A binder at this site on a bacterial rhodanese-related sulfurtransferase had to cover exposed β-strands where aromatic and aliphatic side chains lay among charges of both signs, beside loops rich in acidic residues. Burying the nonpolar groups meant displacing water from polar neighbours, which would then need new partners. All structures and binding outcomes here were computed, and none came from an experiment.

The target sequence was: MRALDRLQKWYADQCDGDWEHSFGIRIDTLDNPGWTVSVDLIDTVLQDKPYAPIRRGDSETDAQWLYCKVDSGRFEAAGGVACLPDMLEQFLCWAGY

The starting nanobody, numbered sequentially along its chain, was: EVQLVESGGGVVQPGGSLRLSCAASGFTFDDYVDYWYRQAAGIERELIAYIAFFGVKKYVDSVKGRFTISRDNSENTMYLQMNSLRAEDTGLYYCARAKHSSIVDFPPPEELLHWGQGTLVTVSS

The two are predicted to dock like this:
Amino acid sequence: MRALDRLQKWYADQCDGDWEHSFGIRIDTLDNPGWTVSVDLIDTVLQDKPYAPIRRGDSETDAQWLYCKVDSGRFEAAGGVACLPDMLEQFLCWAGY
Amino acid sequence: EVQLVESGGGVVQPGGSLRLSCAASGFTFDDYVDYWYRQAAGIERELIAYIAFFGVKKYVDSVKGRFTISRDNSENTMYLQMNSLRAEDTGLYYCARAKHSSIVDFPPPEELLHWGQGTLVTVSS
């Protein structure tokens, strides 16, 4: 199953008439260039799940750089232009989707 | 004793270039974000660009394509390459540093920033 379909399923599973009014998913671009991905975890089963931060590559010299962490109730990732599928995969694998 | 020291300011004609440096010392944390702010006379200090330890870069629209932020970790120094300078770029340029807490939320409140003393950039014909 493609990462986008799995992300859609995860989001749908969080929607209970309440969560989606305060929380969600954001994907944005960077001036490097690159991407960010942000997923709110508050009031989800992931809220207190540990995550070991991942850093790959060097954004100054590598096209395929990636950094992912969980902080303050949010999964956050940044990465190079071609890294968006990998960034989503990092979240989805950790989330068990 | 944390310290940030800016250098490289000066007087330049419109269309010219300058390269600012920000040398950092004394910080005890390693997950930091470095910022450039500028302040023109009579105006509040404004963020113009930032670079995070993990590589994220952003610029405000007024400098995109003209300014490039970079970092040399071996020298613990951040740079701002300023090209195609305009009169409106005149002001005091400050570097600042904060401990990072988010990949997506920038900048932090200004009271959380450690500040340099500033370097003056004057763009005049």
């Amino acid at each position: 199953m493609r990462a986008l379909d799995r992300l859609q399923k995860w989001y749908a599973d969080q929607c209970d008439g309440d969560w989606e009014h305060s929380f969600g998913i954001r994907i944005d671009t960077l001036d490097n260039p690159g991407w960010t991905v942000s997923v709110d975890l508050i009031d989800t089963v992931l809220q207190d799940k540990p995550y070991a931060p991942i850093r790959r590559g060097d954004s100054e010299t590598d096209a395929q750089w990636l950094y992912c962490k969980v902080d303050s109730g949010r999964f956050e990732a940044a990465g190079g232009v071609a890294c968006l599928p990998d960034m989503l995969e990092q979240f989805l694998c950790w989330a068990g989707y | 004793e944390v310290q940030l020291v800016e250098s490289g300011g000066g007087v330049v004609q419109p269309g010219g270039s300058l390269r600012l440096s920000c040398a950092a010392s004394g910080f005890t944390f390693d997950d930091y974000v470095d910022y450039w702010y500028r302040q023109a006379a009579g105006i509040e200090r404004e963020l113009i660009a930032y670079i995070a330890f993990f590589g994220v870069k952003k610029y405000v629209d007024s400098v995109k394509g003209r300014f490039t932020i970079s970092r040399d970790n071996s020298e613990n120094t951040m740079y701002l390459q300023m090209n195609s300078l305009r009169a409106e770029d005149t002001g005091l340029y400050y570097c600042a540093r904060a401990k990072h807490s988010s990949i997506v939320d920038f900048p932090p409140p200004e009271e959380l920033l450690h500040w340099g003393q500033g370097t003056l950039v004057t763009v005049s014909s």

In the starting model, CDR2 lay against target L30, D31, N32 and Y67, while CDR3 covered the strands around target T36, K69 and E76.

The first step combined K57→Y in CDR2 with S101→H in CDR3 and was predicted to be neutral. Tyrosine gave up the salt bridge to target E60 but kept the backbone hydrogen bonds to target D31 and N32, which may explain the tolerance. Histidine added a backbone bond to target K69. The starting design remained the current lead.

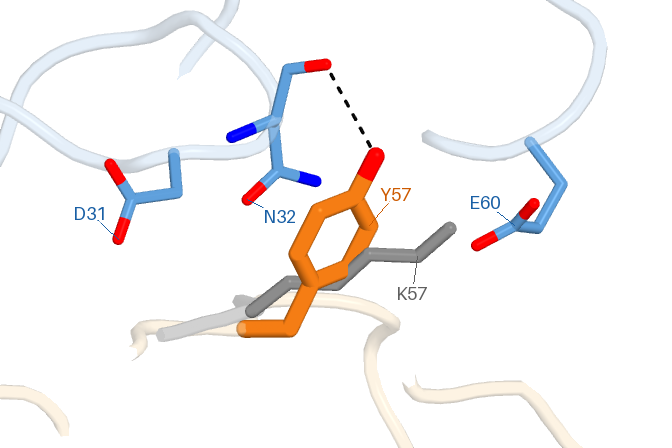
K57→Y beside target D31, N32 and E60, with the old side chain gray, the new one orange and target residues blue. Only one of the repeated predictions is pictured each time, with dashes for its possible hydrogen bonds; the description keeps to bonds found in a majority of the models.

With V56→W, H100→E and S101→R, predicted affinity increased. Valine had touched only target L30, whereas the indole spread across target L30, W65, Y67 and A78. Glutamate replaced a marginal contact with a salt bridge to target K69 and a hydrogen bond to target Y67, despite lying near the target's acidic E76. Arginine made a backbone bond to the same lysine. Burial and charge pairing could both have helped, and all three substitutions were carried forward.

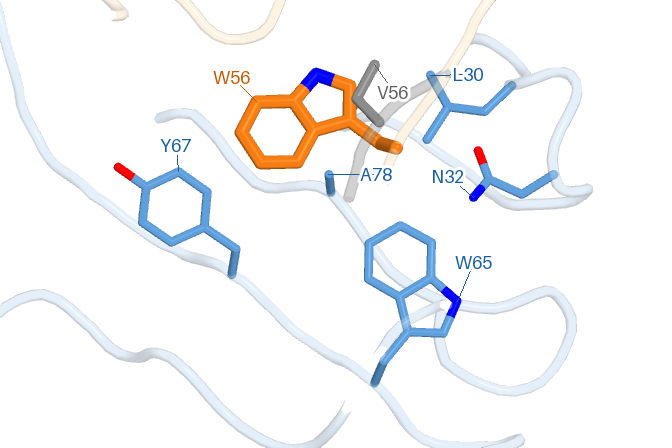
V56→W among target L30, W65, Y67 and A78.

Next came F53→L, W56→I and I103→F, which decreased predicted affinity. Leucine lost the phenyl ring's contacts with target R55 and Y67, and isoleucine also fell short of that tyrosine. Although binder F103 added target A78, poorer coverage of the tyrosine plausibly mattered more.

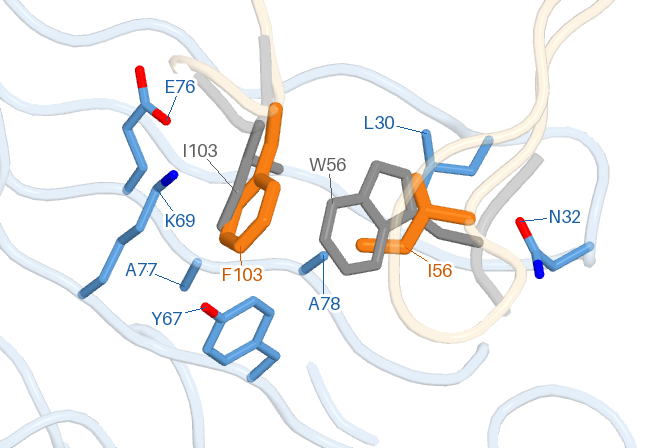
I103→F and W56→I with target L30, Y67, K69, E76 and A78.

The combination K58→Y, Y59→H and D105→Y was predicted to be strongly deleterious. In the current lead, these positions had contacted target L30, D31 and R74 respectively, the last through a salt bridge. The variant could not be placed reliably, so the cause stayed unresolved.

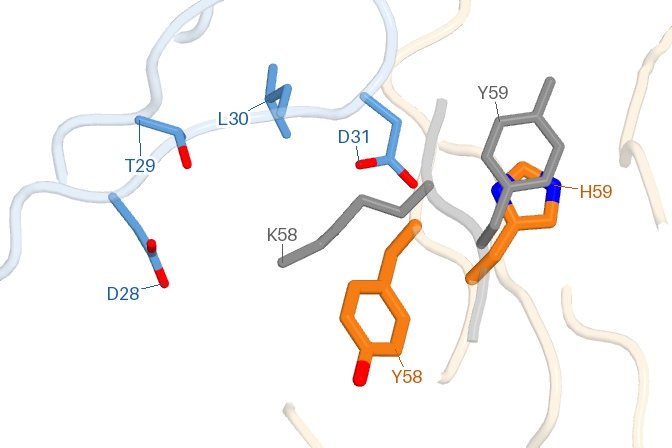
Y59→H and K58→Y near target D28, T29, L30 and D31.

After G55→M, K57→H and I103→R, predicted affinity fell sharply. Methionine lost a backbone bond to target S59, and histidine lost the salt bridge to target E60. Arginine left isoleucine's seat on target Y67, K69, E76 and A77 to pair with target D40, and the binder shifted. A new salt bridge was apparently poor compensation.

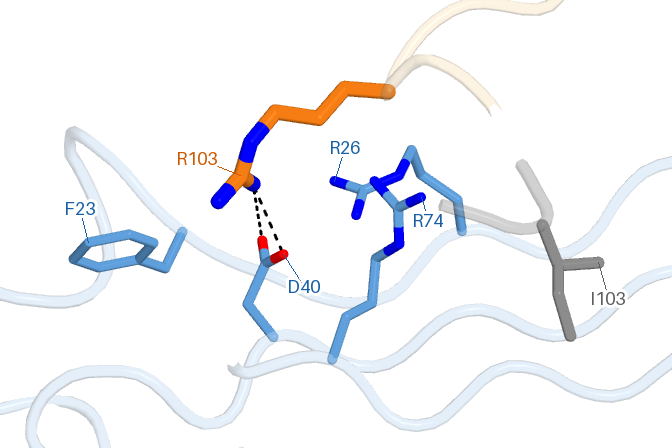
I103→R near target F23, R26, D40 and R74, with the old binder laid onto the new pose.

A variant carrying G55→R and I103→K was predicted to bind more weakly. Arginine formed salt bridges with target D58 and E60, but lysine abandoned the isoleucine site for target D40, and binder F53 lost its packing. This again suggested that a charge suited binder position 103 poorly.

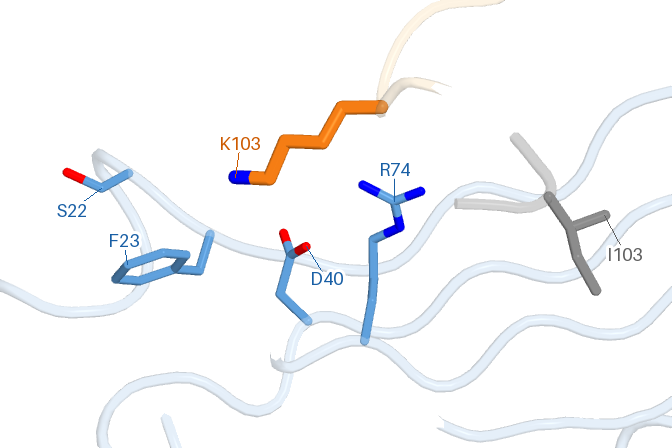
I103→K near target S22, F23, D40 and R74, with the old binder laid onto the new pose.

W56→Y, K58→G and V104→I together brought a large decrease in predicted affinity. The first two residues had rested on target L30, and the valine on target T36 and S38. A smaller ring and a deleted side chain could have thinned the packing, but no dependable pose emerged to show it.

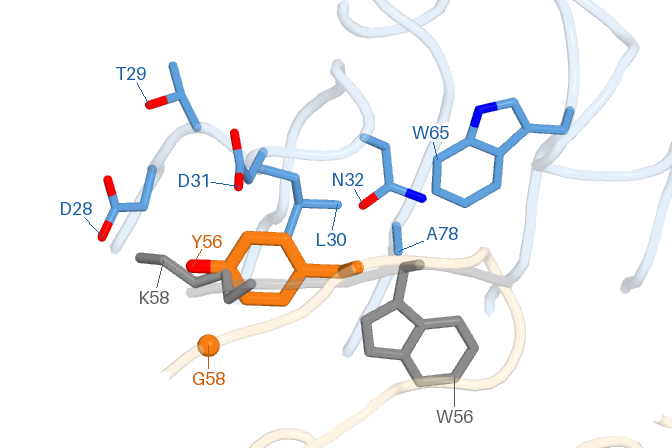
W56→Y and K58→G with target D28, L30, W65 and A78.

Pairing F53→I with K58→S was predicted to weaken binding greatly. Neither replacement held a steady contact, whereas phenylalanine had covered target R55 and Y67 and lysine had lain against target L30. Binder F54 and K57 lost contacts too, suggesting that CDR2 had loosened more widely.

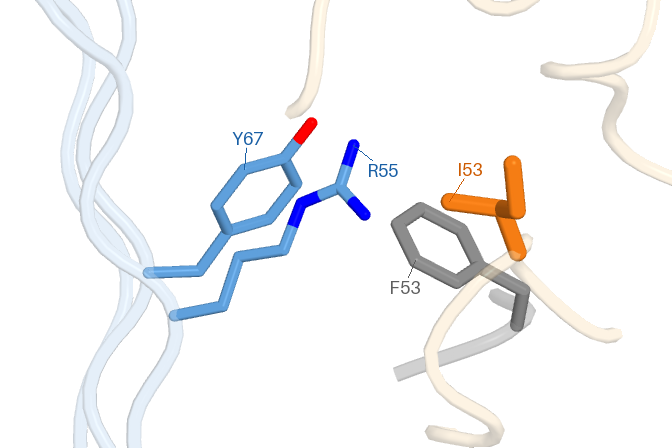
F53→I beside target R55 and Y67.

For K58→R and S102→T, predicted affinity dropped steeply. Arginine exchanged packing on target L30 for a salt bridge to target D28, and threonine kept serine's hydrogen bonds to target R74 and E76. Binder R101 and V104 lost contacts, perhaps because the added methyl disturbed CDR3, but this hardly explained so large an effect.

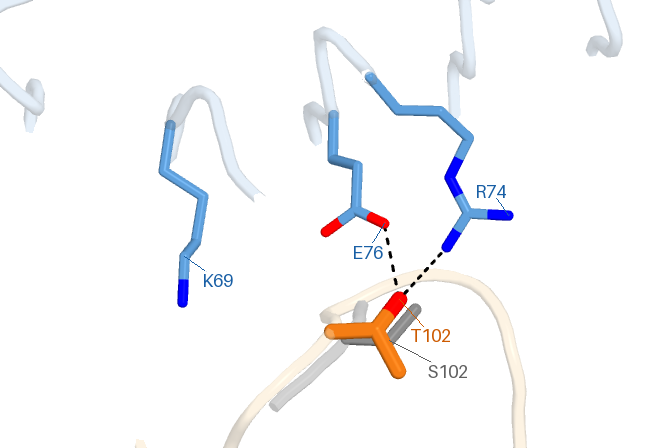
S102→T beside target K69, R74 and E76.

The next step, W56→I with I103→F, left predicted affinity about unchanged. Isoleucine here reached the same partners as tryptophan, and phenylalanine stayed in the site while adding target T36 and A78. Neither was kept. The earlier variant with this pair differed only by F53→L, which implicated that substitution in its predicted loss.

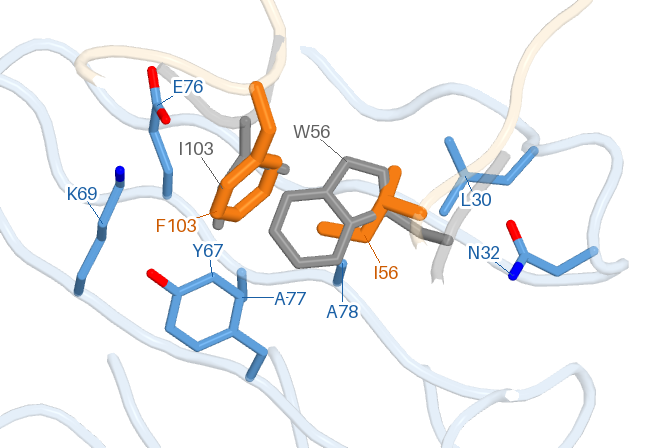
I103→F and W56→I among target L30, Y67, E76, A77 and A78.

D30→S in CDR1, together with I103→V, was predicted to be highly deleterious. Binder position 30 had no steady contact before or after. Valine gained target A78 but lost target K69 and A77, while binder F53 came off target Y67. The shorter side chain may have underfilled the site, though an indirect CDR1 effect remained possible.

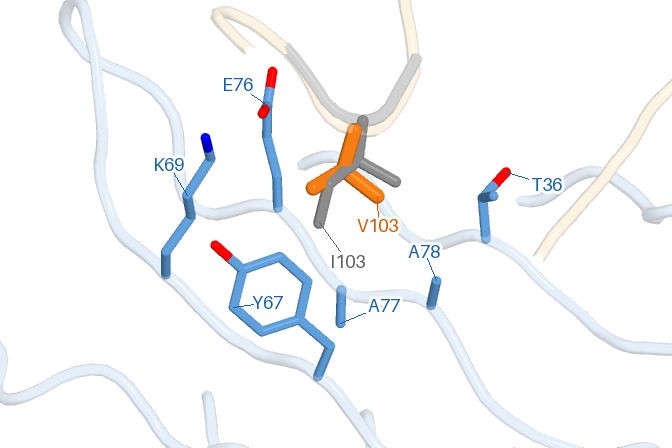
I103→V with target Y67, K69, E76, A77 and A78.

Introducing G55→R and K99→E increased predicted affinity. Where glycine had offered only backbone bonds, arginine lay against target E60 and W65 and hydrogen-bonded to the backbone of target G57, S59, E60 and D62. Binder D31 also paired with target R55, although binder F53 lost its packing. A cation plausibly suited this acidic loop, but the glutamate, which made no steady contact, could have contributed indirectly. Both substitutions entered the current lead.

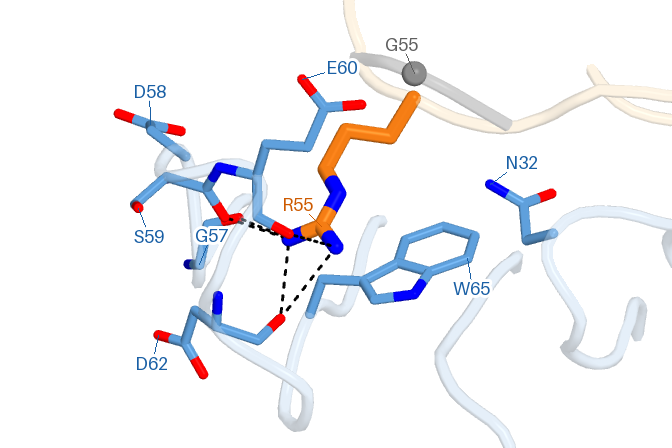
G55→R beside target G57, D58, S59, E60, D62 and W65.

With W56→I and E100→S, the binder was predicted to bind more weakly. Isoleucine traded target Y67 for A78, and serine lost all of glutamate's contacts, including salt bridges to target R55 and K69. Since W56→I had been tolerated in another combination, the missing carboxylate was the likelier cause.

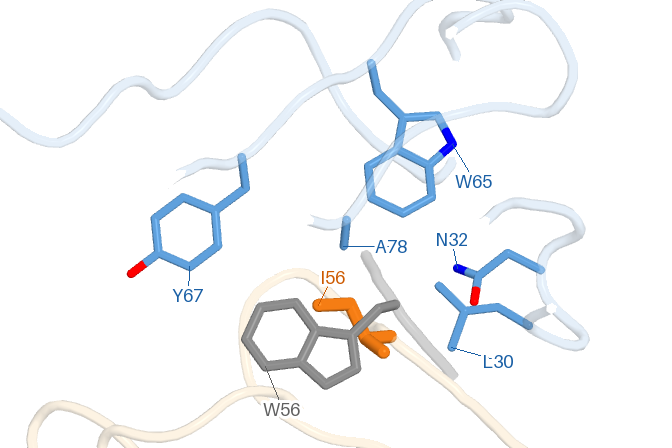
W56→I among target L30, W65, Y67 and A78.

Repeating W56→I and E100→S with R101→T added also lowered predicted affinity relative to the current lead. Threonine kept the backbone bond to target K69 and gained a hydrogen bond to target D71. That apparently could not offset the contacts again lost at binder positions 56 and 100.

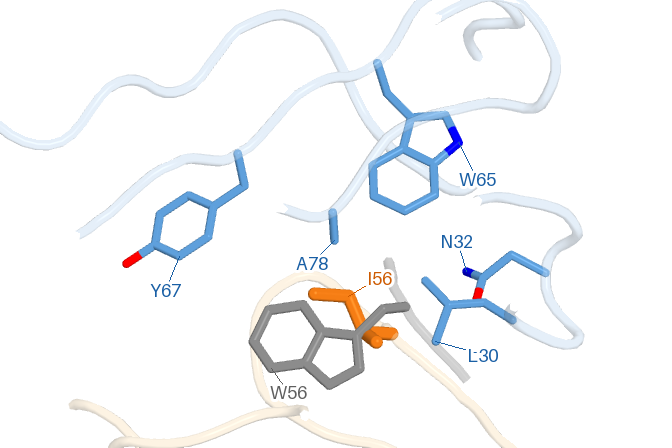
W56→I with target L30, N32, W65, Y67 and A78.

The set F54→P, R55→G and I103→F decreased predicted affinity greatly, and gave no trustworthy pose. It removed the ring that had lain against target R55, L66 and Y67, along with the arginine engaging the acidic loop. Proline might also have distorted CDR2, but its effect was not isolated.

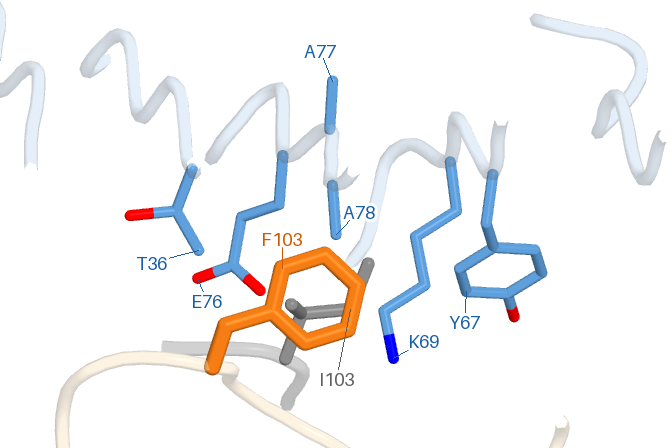
I103→F with target T36, Y67, K69, E76 and A78.

A step comprising D31→E, K57→T and I103→E was predicted to be severely deleterious. The aspartate had paired with target R55, and the lysine had lain along target D31 and N32. No reliable pose resulted, though a carboxylate replacing isoleucine beside target E76 would be expected to face repulsion and a cost for shedding water.

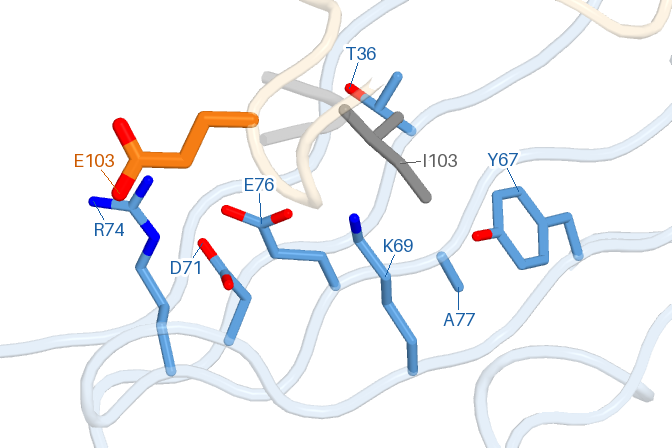
I103→E near target Y67, K69, R74 and E76, with the variant laid onto the earlier design's pose.

S102→N and V104→K yielded a variant predicted to bind far more weakly. Asparagine touched target E76 but lost serine's hydrogen bonds to it and to target R74. Lysine lost valine's packing on target T36 and S38, and the intervening binder I103 came away from target Y67 and K69. This stretch seemed to need compact residues on its flanks.

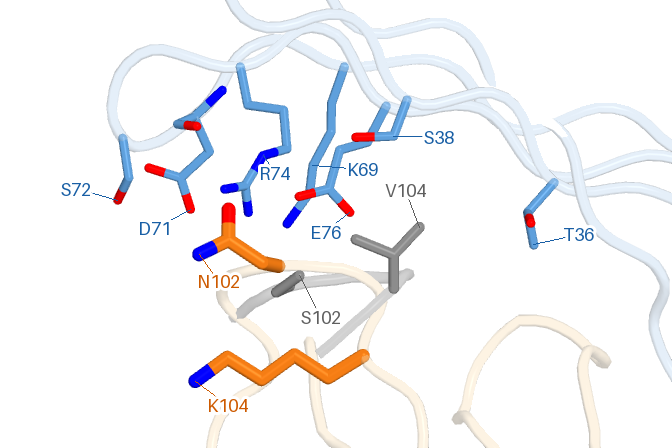
S102→N and V104→K near target T36, S38, R74 and E76.

F54→L and F106→H produced a design predicted to bind more tightly. Leucine covered less surface than phenylalanine but retained target R55 and Y67 and gained a main-chain hydrogen bond with target S59. Binder F53 regained its packing, and binder R55 exchanged several hydrogen bonds for a salt bridge to target D58. The smaller residue may have let CDR2 settle, although position 106, without steady contact in either form, could have acted indirectly. Both substitutions were kept.

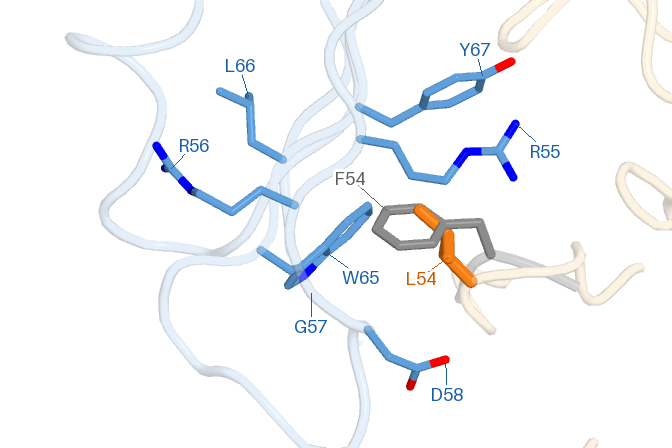
F54→L among target R55, G57, D58, L66 and Y67.

R101→S with D105→S was predicted to be neutral, and the current lead stood. The backbone bond from binder position 101 to target K69 survived, while a hydrogen bond from position 105 replaced the salt bridge to target R74. Neither charge appeared essential when both were removed together.

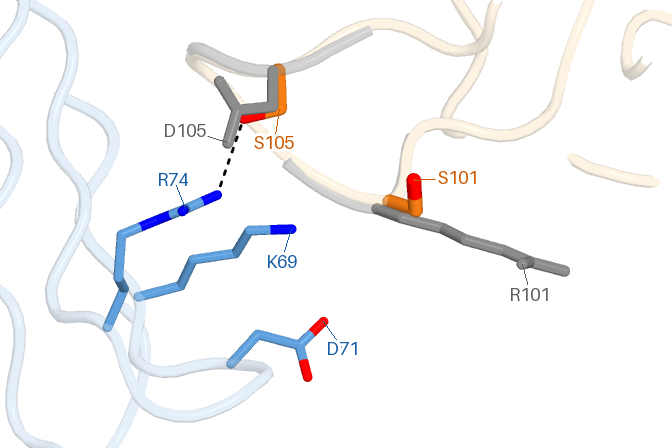
R101→S and D105→S beside target K69, D71 and R74.

The best design overall carried F54→L, G55→R, V56→W, K99→E, H100→E, S101→R and F106→H, and was predicted to bind far more tightly than the start, with a confidently modelled interface.

Its sequence was: EVQLVESGGGVVQPGGSLRLSCAASGFTFDDYVDYWYRQAAGIERELIAYIAFLRWKKYVDSVKGRFTISRDNSENTMYLQMNSLRAEDTGLYYCARAEERSIVDHPPPEELLHWGQGTLVTVSS

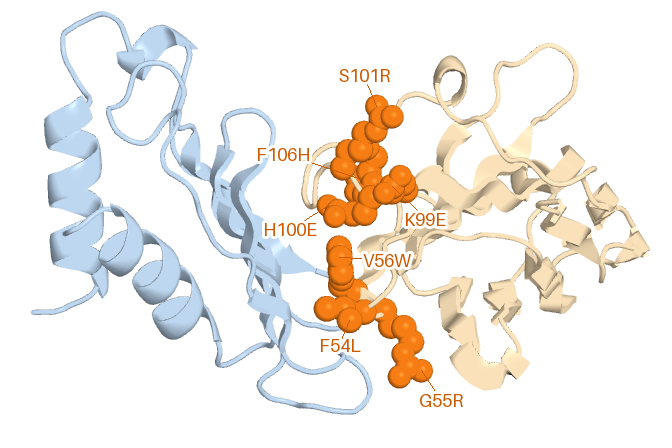
The final complex, with the target pale blue, the binder pale orange and side chains that differ from the start as orange spheres.

The predictions favored a binder that surrounded target Y67 with nonpolar side chains: an aromatic at binder position 53, leucine at 54, a large hydrophobe such as tryptophan at 56, and isoleucine at 103, where phenylalanine could also be tolerated. Around that core they favored arginine at 55 against the acidic loop, glutamate at 100 facing target K69, and backbone bonds from 57 and 59 to target D31. Compact residues suited the flanks of 103, with serine at 102 bonding to target R74 and E76 and valine at 104 covering target T36 and S38. Binder positions 101 and 105 looked more permissive. Because substitutions came in groups, these preferences were mostly inferred, but the predictions argued against a charged or shorter residue at 103, bulkier residues at 102 and 104, replacing lysine at 58, and giving up the ring at 53 or the carboxylate at 100.